Client: Which surface of the target does this nanobody cover? The target is a ferrous iron transporter FeoA-like domain-containing protein from Bacillota.

Target sequence: MSIDGGCLSLISLSDVSTGAYCHIAAVELEGLLRRRILDLGMIPGTLVKCVRRSAAGDPIAFAVRGSTIALRNEDARCIKVYPTN

Starting nanobody: EVQLVESGGGLVKPGGSLRLSCAASGFTLSDYLMAWFRQAPGKEREFVSAIFPDGITQYADSVKGRFTISRDNAKNSLYLQMNSLRAEDTAVYYCARVDLGKLTSRGLAPKYWGQGTLVTVSS

Co-folded model of the target and the binder:
């Protein structure tokens, strides 16, 4: 995708607004956390919703396949997504 | 072998409509992020529309409300309905498959492209 800043933009999961949806593009986490994230269904192509942020903005809660996952900002930053509009 | 073949391009007057088709072979179209791009003379190829495996669609701002992406899983085909065409829509239109899971320096890029179909919007 050579078009940046257009309608099909790639951003970090940590940048998805509360209440907004996105599709997982790539998971750049490593190790056991990567394995756990993938096992919970955060695989490329999956629809995810940012449900809420704590008052400090960290951790961030995401809904995926009927479950809720809390991720620290630093971990969510390593997951690339296409925002859904 | 993955193949994408576009058709349906042609000459149309401003305000007219065209429907583009893309026949896919070698893979199940509904399993992938599929997209339309276009390239006008002297310009870079630009995103037009996409449909995700779950059926959710996206559009470039310049075409929202005028273009509709769709697919027919039984025919393994992707479509672009283009209404209210304007001169600035003149371009070669490309069907593409975007492979998720890998990143380039500019994000995810389509690995498979059709050869394109020309749309000319002119009086």
């Amino acid at each position: 995708m050579s078009i940046d800043g257009g309608c099909l933009s790639l951003i970090s999961l940590s940048d998805v607004s509360t209440g907004a949806y996105c599709h997982i593009a790539a998971v750049e986490l490593e190790g056991l956390l990567r394995r756990r994230i993938l096992d919970l269904g955060m695989i490329p192509g999956t629809l995810v919703k940012c449900v809420r942020r704590s008052a400090a903005g960290d951790p961030i809660a995401f809904a995926v396949r009927g479950s809720t996952i809390a991720l620290r900002n630093e971990d969510a930053r390593c997951i690339k997504v296409y925002p859904t509009n | 072998e993955v193949q994408l073949v576009e058709s349906g391009g042609g000459l149309v007057k401003p305000g007219g409509s065209l429907r583009l088709s893309c026949a896919a072979s070698g893979f199940t179209l509904s399993d992938y992020l599929m997209a339309w791009f276009r390239q006008a003379p002297g310009k870079e190829r630009e995103f037009v529309s996409a449909i995700f495996p779950d059926g959710i669609t996206q559009y470039a701002d310049s075409v929202k409300g005028r273009f509709t992406i769709s697919r027919d899983n039984a025919k393994n085909s992707l479509y672009l309905q283009m209404n209210s065409l304007r001169a600035e829509d003149t371009a070669v239109y490309y069907c593409a498959r975007v492979d998720l899971g890998k990143l380039t320096s500019r994000g995810l890029a389509p690995k498979y492209w059709g050869q394109g179909t020309l749309v000319t919007v002119s009086s």

Consultant: It covers a patch of strands and nearby loops. The target's Tyr82 meets binder Leu33, Phe52, Leu100 and Leu108, while the binder's framework rests against the target's N-terminal stretch. Numbering is sequential along each chain, without an antibody scheme. Every structure and outcome here is a computed view of the interface, not a laboratory measurement.

Client: Would you keep or drop a design changing binder Gly107 to Tyr, in CDR3?

Consultant: Drop it; predicted binding suffers against the start. Glycine only grazes target Leu10, and with tyrosine the complex cannot be placed reliably. The ring may be hard to accommodate in this loop as it stands, but there are no dependable contacts to confirm that.

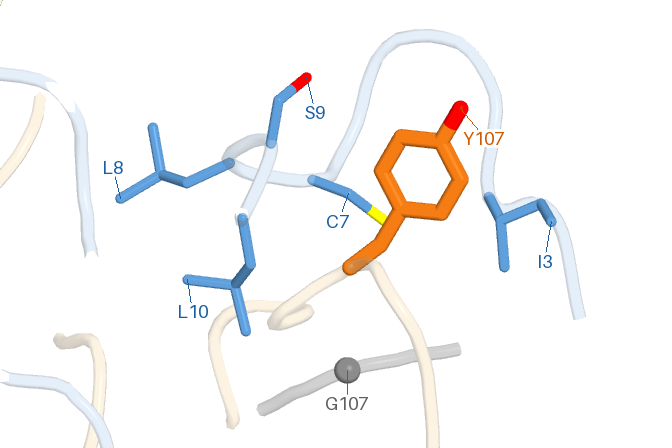
Gly107 to Tyr, with the old side chain gray, the new one orange, and target residues including Leu8 and Leu10 blue. Throughout, dashed lines are the polar contacts of just the one model drawn; the discussion ignores those that don't recur across predictions.

Client: What's the binding verdict on Asp31 to Asn, Lys102 to Phe and Ala109 to Pro together?

Consultant: Unfavorable: weaker predicted binding. Position 31 in CDR1 and position 102 in CDR3 make no lasting contact before or after, and proline loses alanine's faint touch on target Met1. The binder shifts, separating its Phe52 from target Leu8 and its Leu103 from target Lys80. No single change can be blamed.

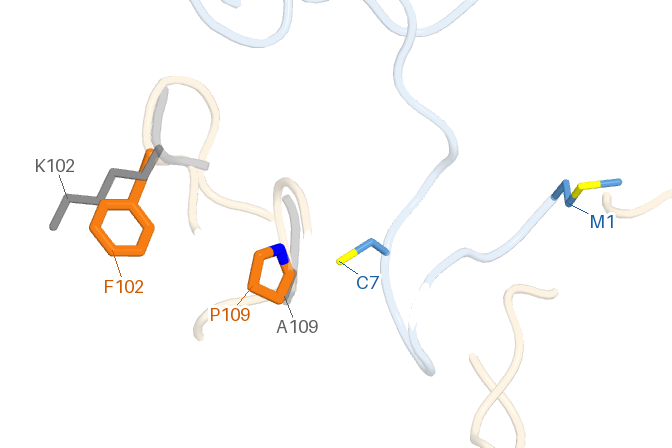
Lys102 to Phe and Ala109 to Pro, with target Met1 and Cys7.

Client: What verdict would you give Gly107 to Trp?

Consultant: Unfavorable; modelled binding goes down. Tryptophan rests against target Leu10 and Tyr82, more contact than glycine offers. However, binder Leu108 loses target Tyr82, and binder Phe52 loses target Leu8. The large ring seems to gain its contacts at other residues' expense.

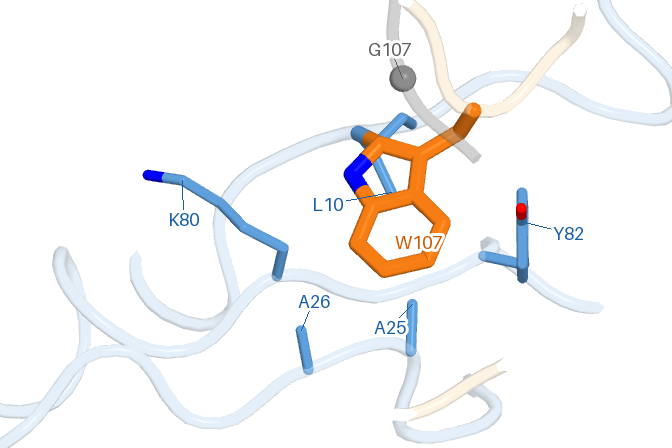
Gly107 to Trp, with target Leu10, Lys80 and Tyr82.

Client: Would Leu108 to Ser, also in CDR3, bind better or worse than the best design so far?

Consultant: Better, by prediction, and it carries forward. Leucine lies against target Ala25 and Tyr82. Serine contacts target Leu10 and Tyr82, hydrogen-bonds to that tyrosine, and makes a backbone-to-backbone hydrogen bond with target Leu8. The binder resettles, bringing its framework Phe37 onto target Gly6, Cys7 and Leu8 while giving up some packing elsewhere. A smaller side chain plausibly lets the backbones approach.

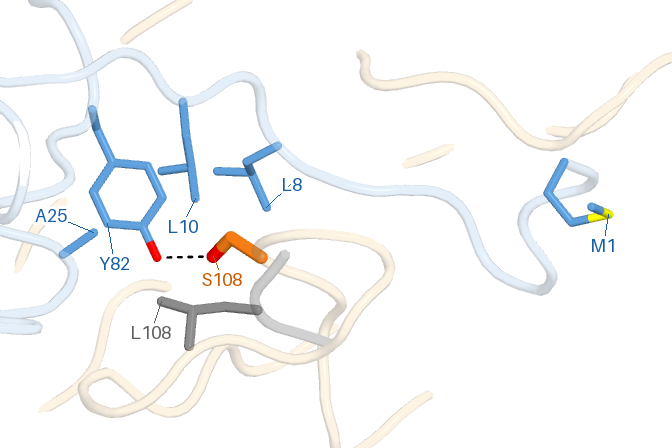
Leu108 to Ser, with target Leu8, Leu10, Ala25 and Tyr82.

Client: With Ser108 in place, would you keep or drop Leu33 to Ile, in CDR1?

Consultant: Either way; predicted binding hardly shifts, so leucine stays. Both side chains meet target Tyr82, and isoleucine also reaches target Leu8. Binder Asp54 gains packing against target His23, while binder Arg106 leaves target Ile3. Either hydrophobic shape appears to serve.

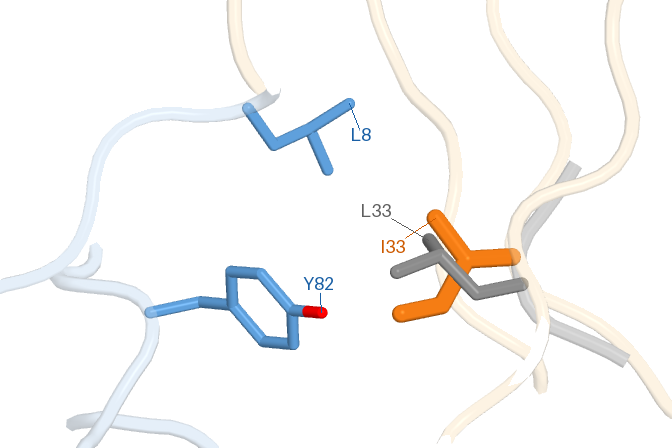
Leu33 to Ile, with target Leu8 and Tyr82.

Client: What's the verdict on Gly107 to Tyr, now beside Ser108?

Consultant: Unfavorable: far weaker computed binding. Like glycine, tyrosine merely brushes target Leu10. Binder Asp54 gains packing against target His23, but binder Phe37 and Arg106 lose target Leu8 and Ile3, respectively. In this setting the ring apparently adds bulk without finding a useful surface.

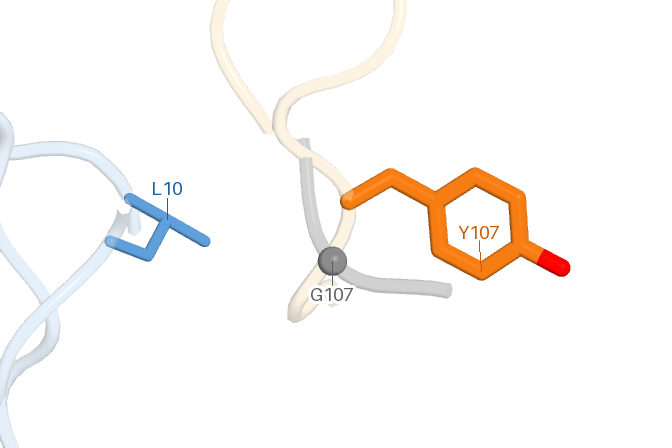
Gly107 to Tyr, with target Leu10.

Client: How would you judge Asp31 to Asn alone?

Consultant: Neutral; predicted binding is flat, and aspartate stays. Neither residue holds a contact with the target, so this CDR1 charge seems unimportant. A salt bridge appears between binder Arg106 and target Asp4, without evident benefit.

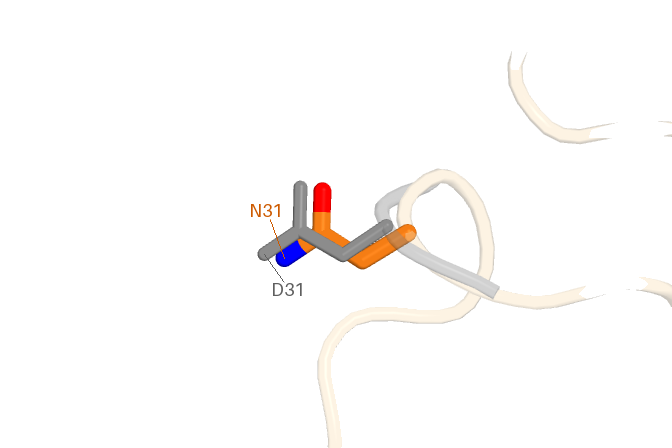
Asp31 to Asn, with no target residue close enough to draw.

Client: Would Ser108 to Tyr bind better or worse than the best design so far?

Consultant: Far worse, in the prediction. Serine sits closely enough to hydrogen-bond with target Leu8 and Tyr82, whereas the tyrosine design has no trustworthy bound arrangement. Both side chains carry a hydroxyl, so size is the likelier problem.

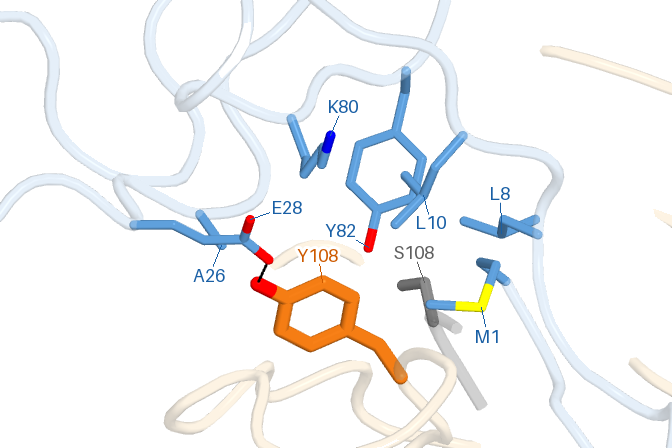
Ser108 to Tyr, with target Leu8, Leu10, Lys80 and Tyr82.

Client: Would you keep or drop Leu33 to Val, Lys102 to Arg and Ala109 to Asp together?

Consultant: Drop them; expected binding suffers badly. Beforehand, binder Leu33 meets target Tyr82, binder Lys102 has no stable partner, and binder Ala109 skims target Gly6 and Cys7. Afterward, the binder's placement is uncertain. A shorter hydrophobic side chain or a new charge near the target could each hurt, but their effects cannot be separated.

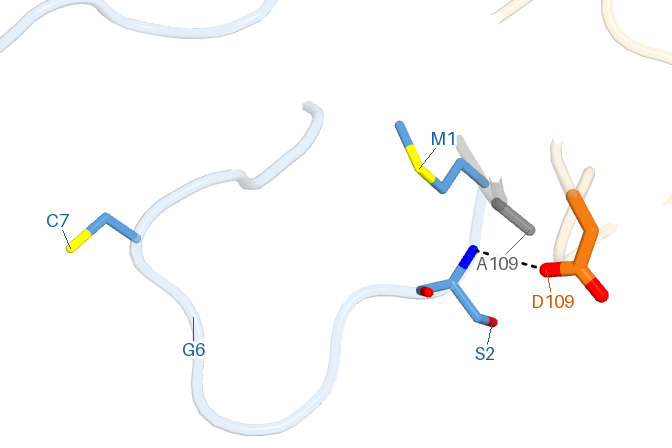
Ala109 to Asp, with target Met1, Ser2, Gly6 and Cys7.

Client: What's the binding verdict on Lys111 to Phe, near the end of CDR3?

Consultant: Favorable: stronger predicted binding, so Phe111 joins Ser108. Neither lysine nor phenylalanine steadily touches the target, but the binder repositions. Its Phe47 regains target Cys7 and its Leu100 regains target Ala25, while its Phe37 leaves target Gly6 and Cys7 and its Arg106 leaves target Ile3. The effect may come through the shape of CDR3, since direct contacts don't explain it.

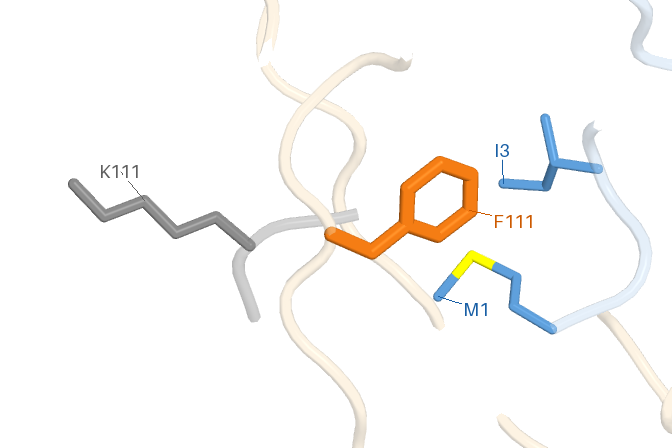
Lys111 to Phe, with target Met1 and Ile3.

Client: What verdict would you give Gln58 to Ile, Lys102 to Arg and Gly107 to Tyr together?

Consultant: Favorable; modelled binding goes up, and all three carry forward. In CDR2, position 58 trades a hydrogen bond to the backbone of target Pro83 for packing against target Ile3 and Thr84. Position 102 grazes target Ala25 and Ala26 either way. Binder Tyr107 now lies against target Leu10, Ile11 and Lys80, whose hydrocarbon portions can suit a ring. Binder Phe52 also gains target Thr84, while binder Leu103 leaves target Leu10.

Tyrosine at 107 hurts in both earlier settings, so Phe111 or the accompanying changes may help it fit. The credit belongs to the combination.

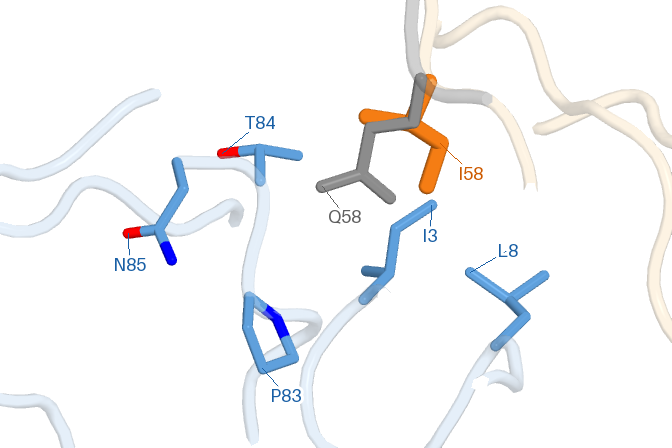
Gln58 to Ile, with target Ile3, Pro83 and Thr84.

Client: Would returning Arg102 to Lys bind better or worse than the best design so far?

Consultant: Neither; predicted binding is about the same, and arginine stays. Both only skim target Ala25 and Ala26. That suggests the preceding gain comes from binder Ile58, Tyr107 or both.

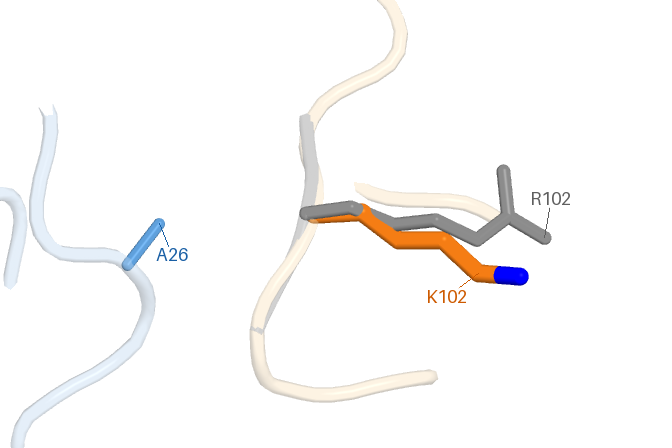
Arg102 to Lys, with target Ala26.

Client: Would you keep or drop Arg102 to Ile, Leu103 to Gln and Ser108 to Asp, all in CDR3?

Consultant: Drop them; computed binding suffers greatly. Position 102 remains marginal. Binder Leu103 fits against target Ala26, Glu28 and Lys80, whereas glutamine only brushes target Ala26, Val27, Glu28 and Arg34. Binder Ser108 by now just grazes target Leu10, and aspartate loses even that. Binder Tyr107 also leaves target Ile11. Added polarity may loosen this patch, though no change is isolated.

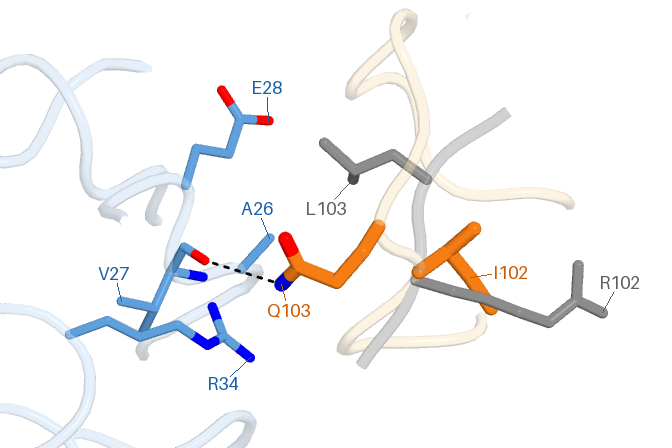
Leu103 to Gln and Arg102 to Ile, with the old binder laid onto the new pose beside target Ala26, Val27, Glu28 and Arg34.

Client: What's the verdict on Ala35 to Leu in CDR1, Tyr59 to Leu in CDR2 and Gly101 to Tyr in CDR3?

Consultant: Unfavorable: much weaker predicted binding. Binder Ala35 and Tyr59 lightly touch target Leu8 and Ile3, respectively, while binder Gly101 hydrogen-bonds backbone to backbone with target Ala25. The changed design finds no convincing placement. Glycine may allow a close approach that tyrosine obstructs, but the other changes could also be responsible.

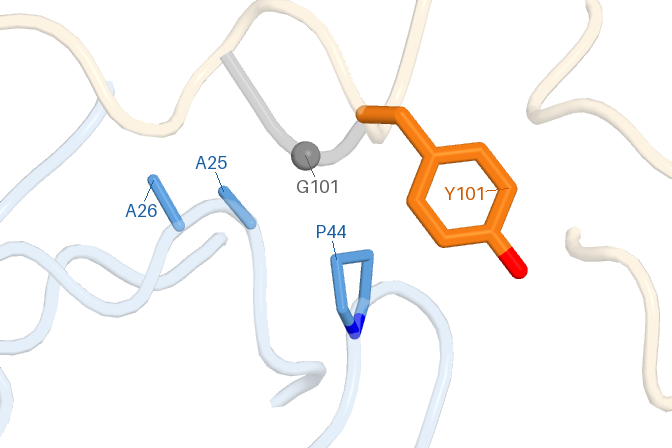
Gly101 to Tyr, with target Ala25, Ala26 and Pro44.

Client: What verdict would you give Leu103 to Ile?

Consultant: Unfavorable; expected binding goes down sharply. Isoleucine keeps target Ala26 and Lys80 but exchanges target Glu28 for Leu10, and binder Tyr107 loses target Ile11. The two side chains are similarly hydrophobic, so shape probably matters: isoleucine branches nearer the backbone and may disturb the neighboring fit.

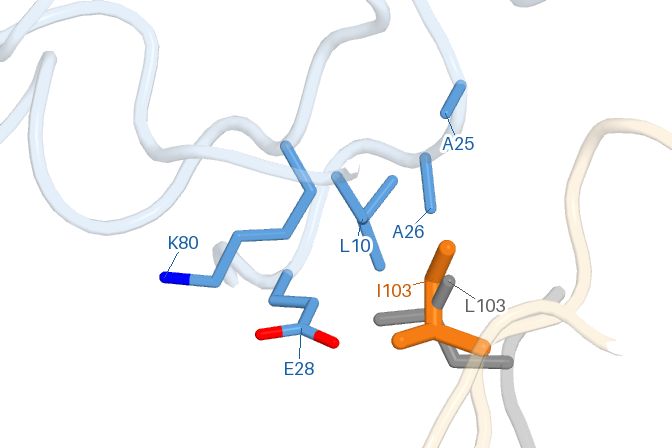
Leu103 to Ile, with target Leu10, Ala26, Glu28 and Lys80.

Client: Would Tyr107 to Phe bind better or worse than the best design so far?

Consultant: Neither; modelled binding is about the same, so tyrosine stays. Phenylalanine keeps target Lys80 but not the packing against target Leu10 and Ile11. Those contacts and the hydroxyl therefore seem dispensable here.

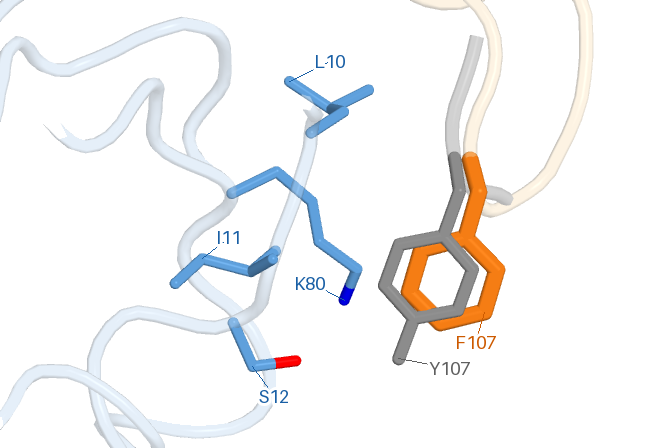
Tyr107 to Phe, with target Leu10, Ile11, Ser12 and Lys80.

Client: Would you keep or drop Ala35 to Tyr, Tyr59 to Trp and Ser108 to Trp together?

Consultant: Drop them; predicted binding suffers severely. The existing residues make glancing contact with target Leu8, Ile3 and Leu10, respectively, and enlarging all three leaves no reliable complex. Crowding is plausible, although its source is unresolved. Light contact need not mean spare room.

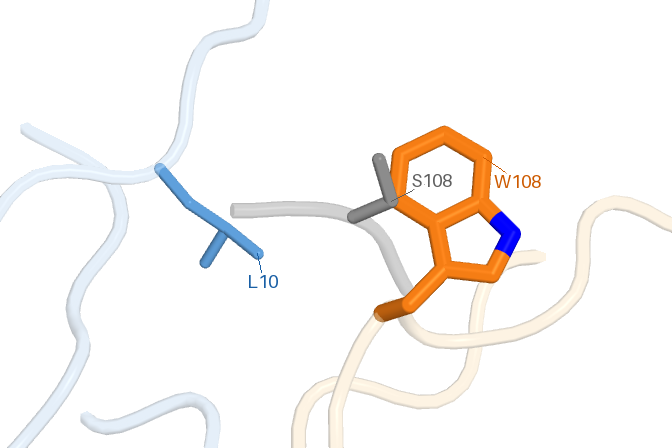
Ser108 to Trp, with the variant laid onto the earlier design's pose beside target Leu10.

Client: Which design is best overall?

Consultant: The one combining Gln58 to Ile, Lys102 to Arg, Gly107 to Tyr, Leu108 to Ser and Lys111 to Phe. It is predicted to bind far better than the start, with a confidently modelled interface.

Its sequence: EVQLVESGGGLVKPGGSLRLSCAASGFTLSDYLMAWFRQAPGKEREFVSAIFPDGITIYADSVKGRFTISRDNAKNSLYLQMNSLRAEDTAVYYCARVDLGRLTSRYSAPFYWGQGTLVTVSS

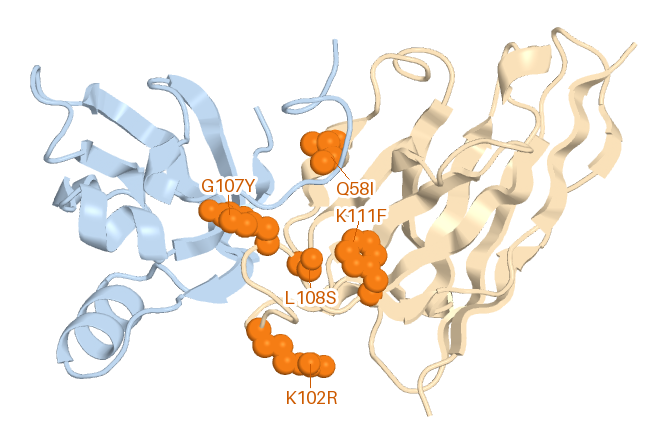
The whole final complex, with the target pale blue, the binder pale orange and side chains that differ from the start as orange spheres.

Client: So what does this target want from a binder?

Consultant: The predictions favor a largely hydrophobic face. Binder Leu33, Phe52 and Leu100 surround target Tyr82, with isoleucine also tolerated at 33. Binder Phe37 and Phe47 cover target Leu8, binder Ile56 meets target His23 and Leu47, and binder Ile58 reaches target Ile3 and Thr84. Hydrogen bonds join binder Asp54 to target His23 and the backbone of binder Gly101 to that of target Ala25.

In CDR3, they favor leucine at 103, a small serine at 108 and phenylalanine at 111, which seems to act indirectly. Tyrosine or phenylalanine at 107 can lie against target Lys80, but a ring there fares well only in the designs that also carry Ile58 and Phe111. Binder position 31 accepts aspartate or asparagine, and 102 accepts lysine or arginine.

They argue against isoleucine at 103 and bulky rings at 108. More tentatively, because these changes come only in groups, they discourage enlarging binder Ala35 or Gly101, placing glutamine at 103, or putting aspartate at 108 or 109.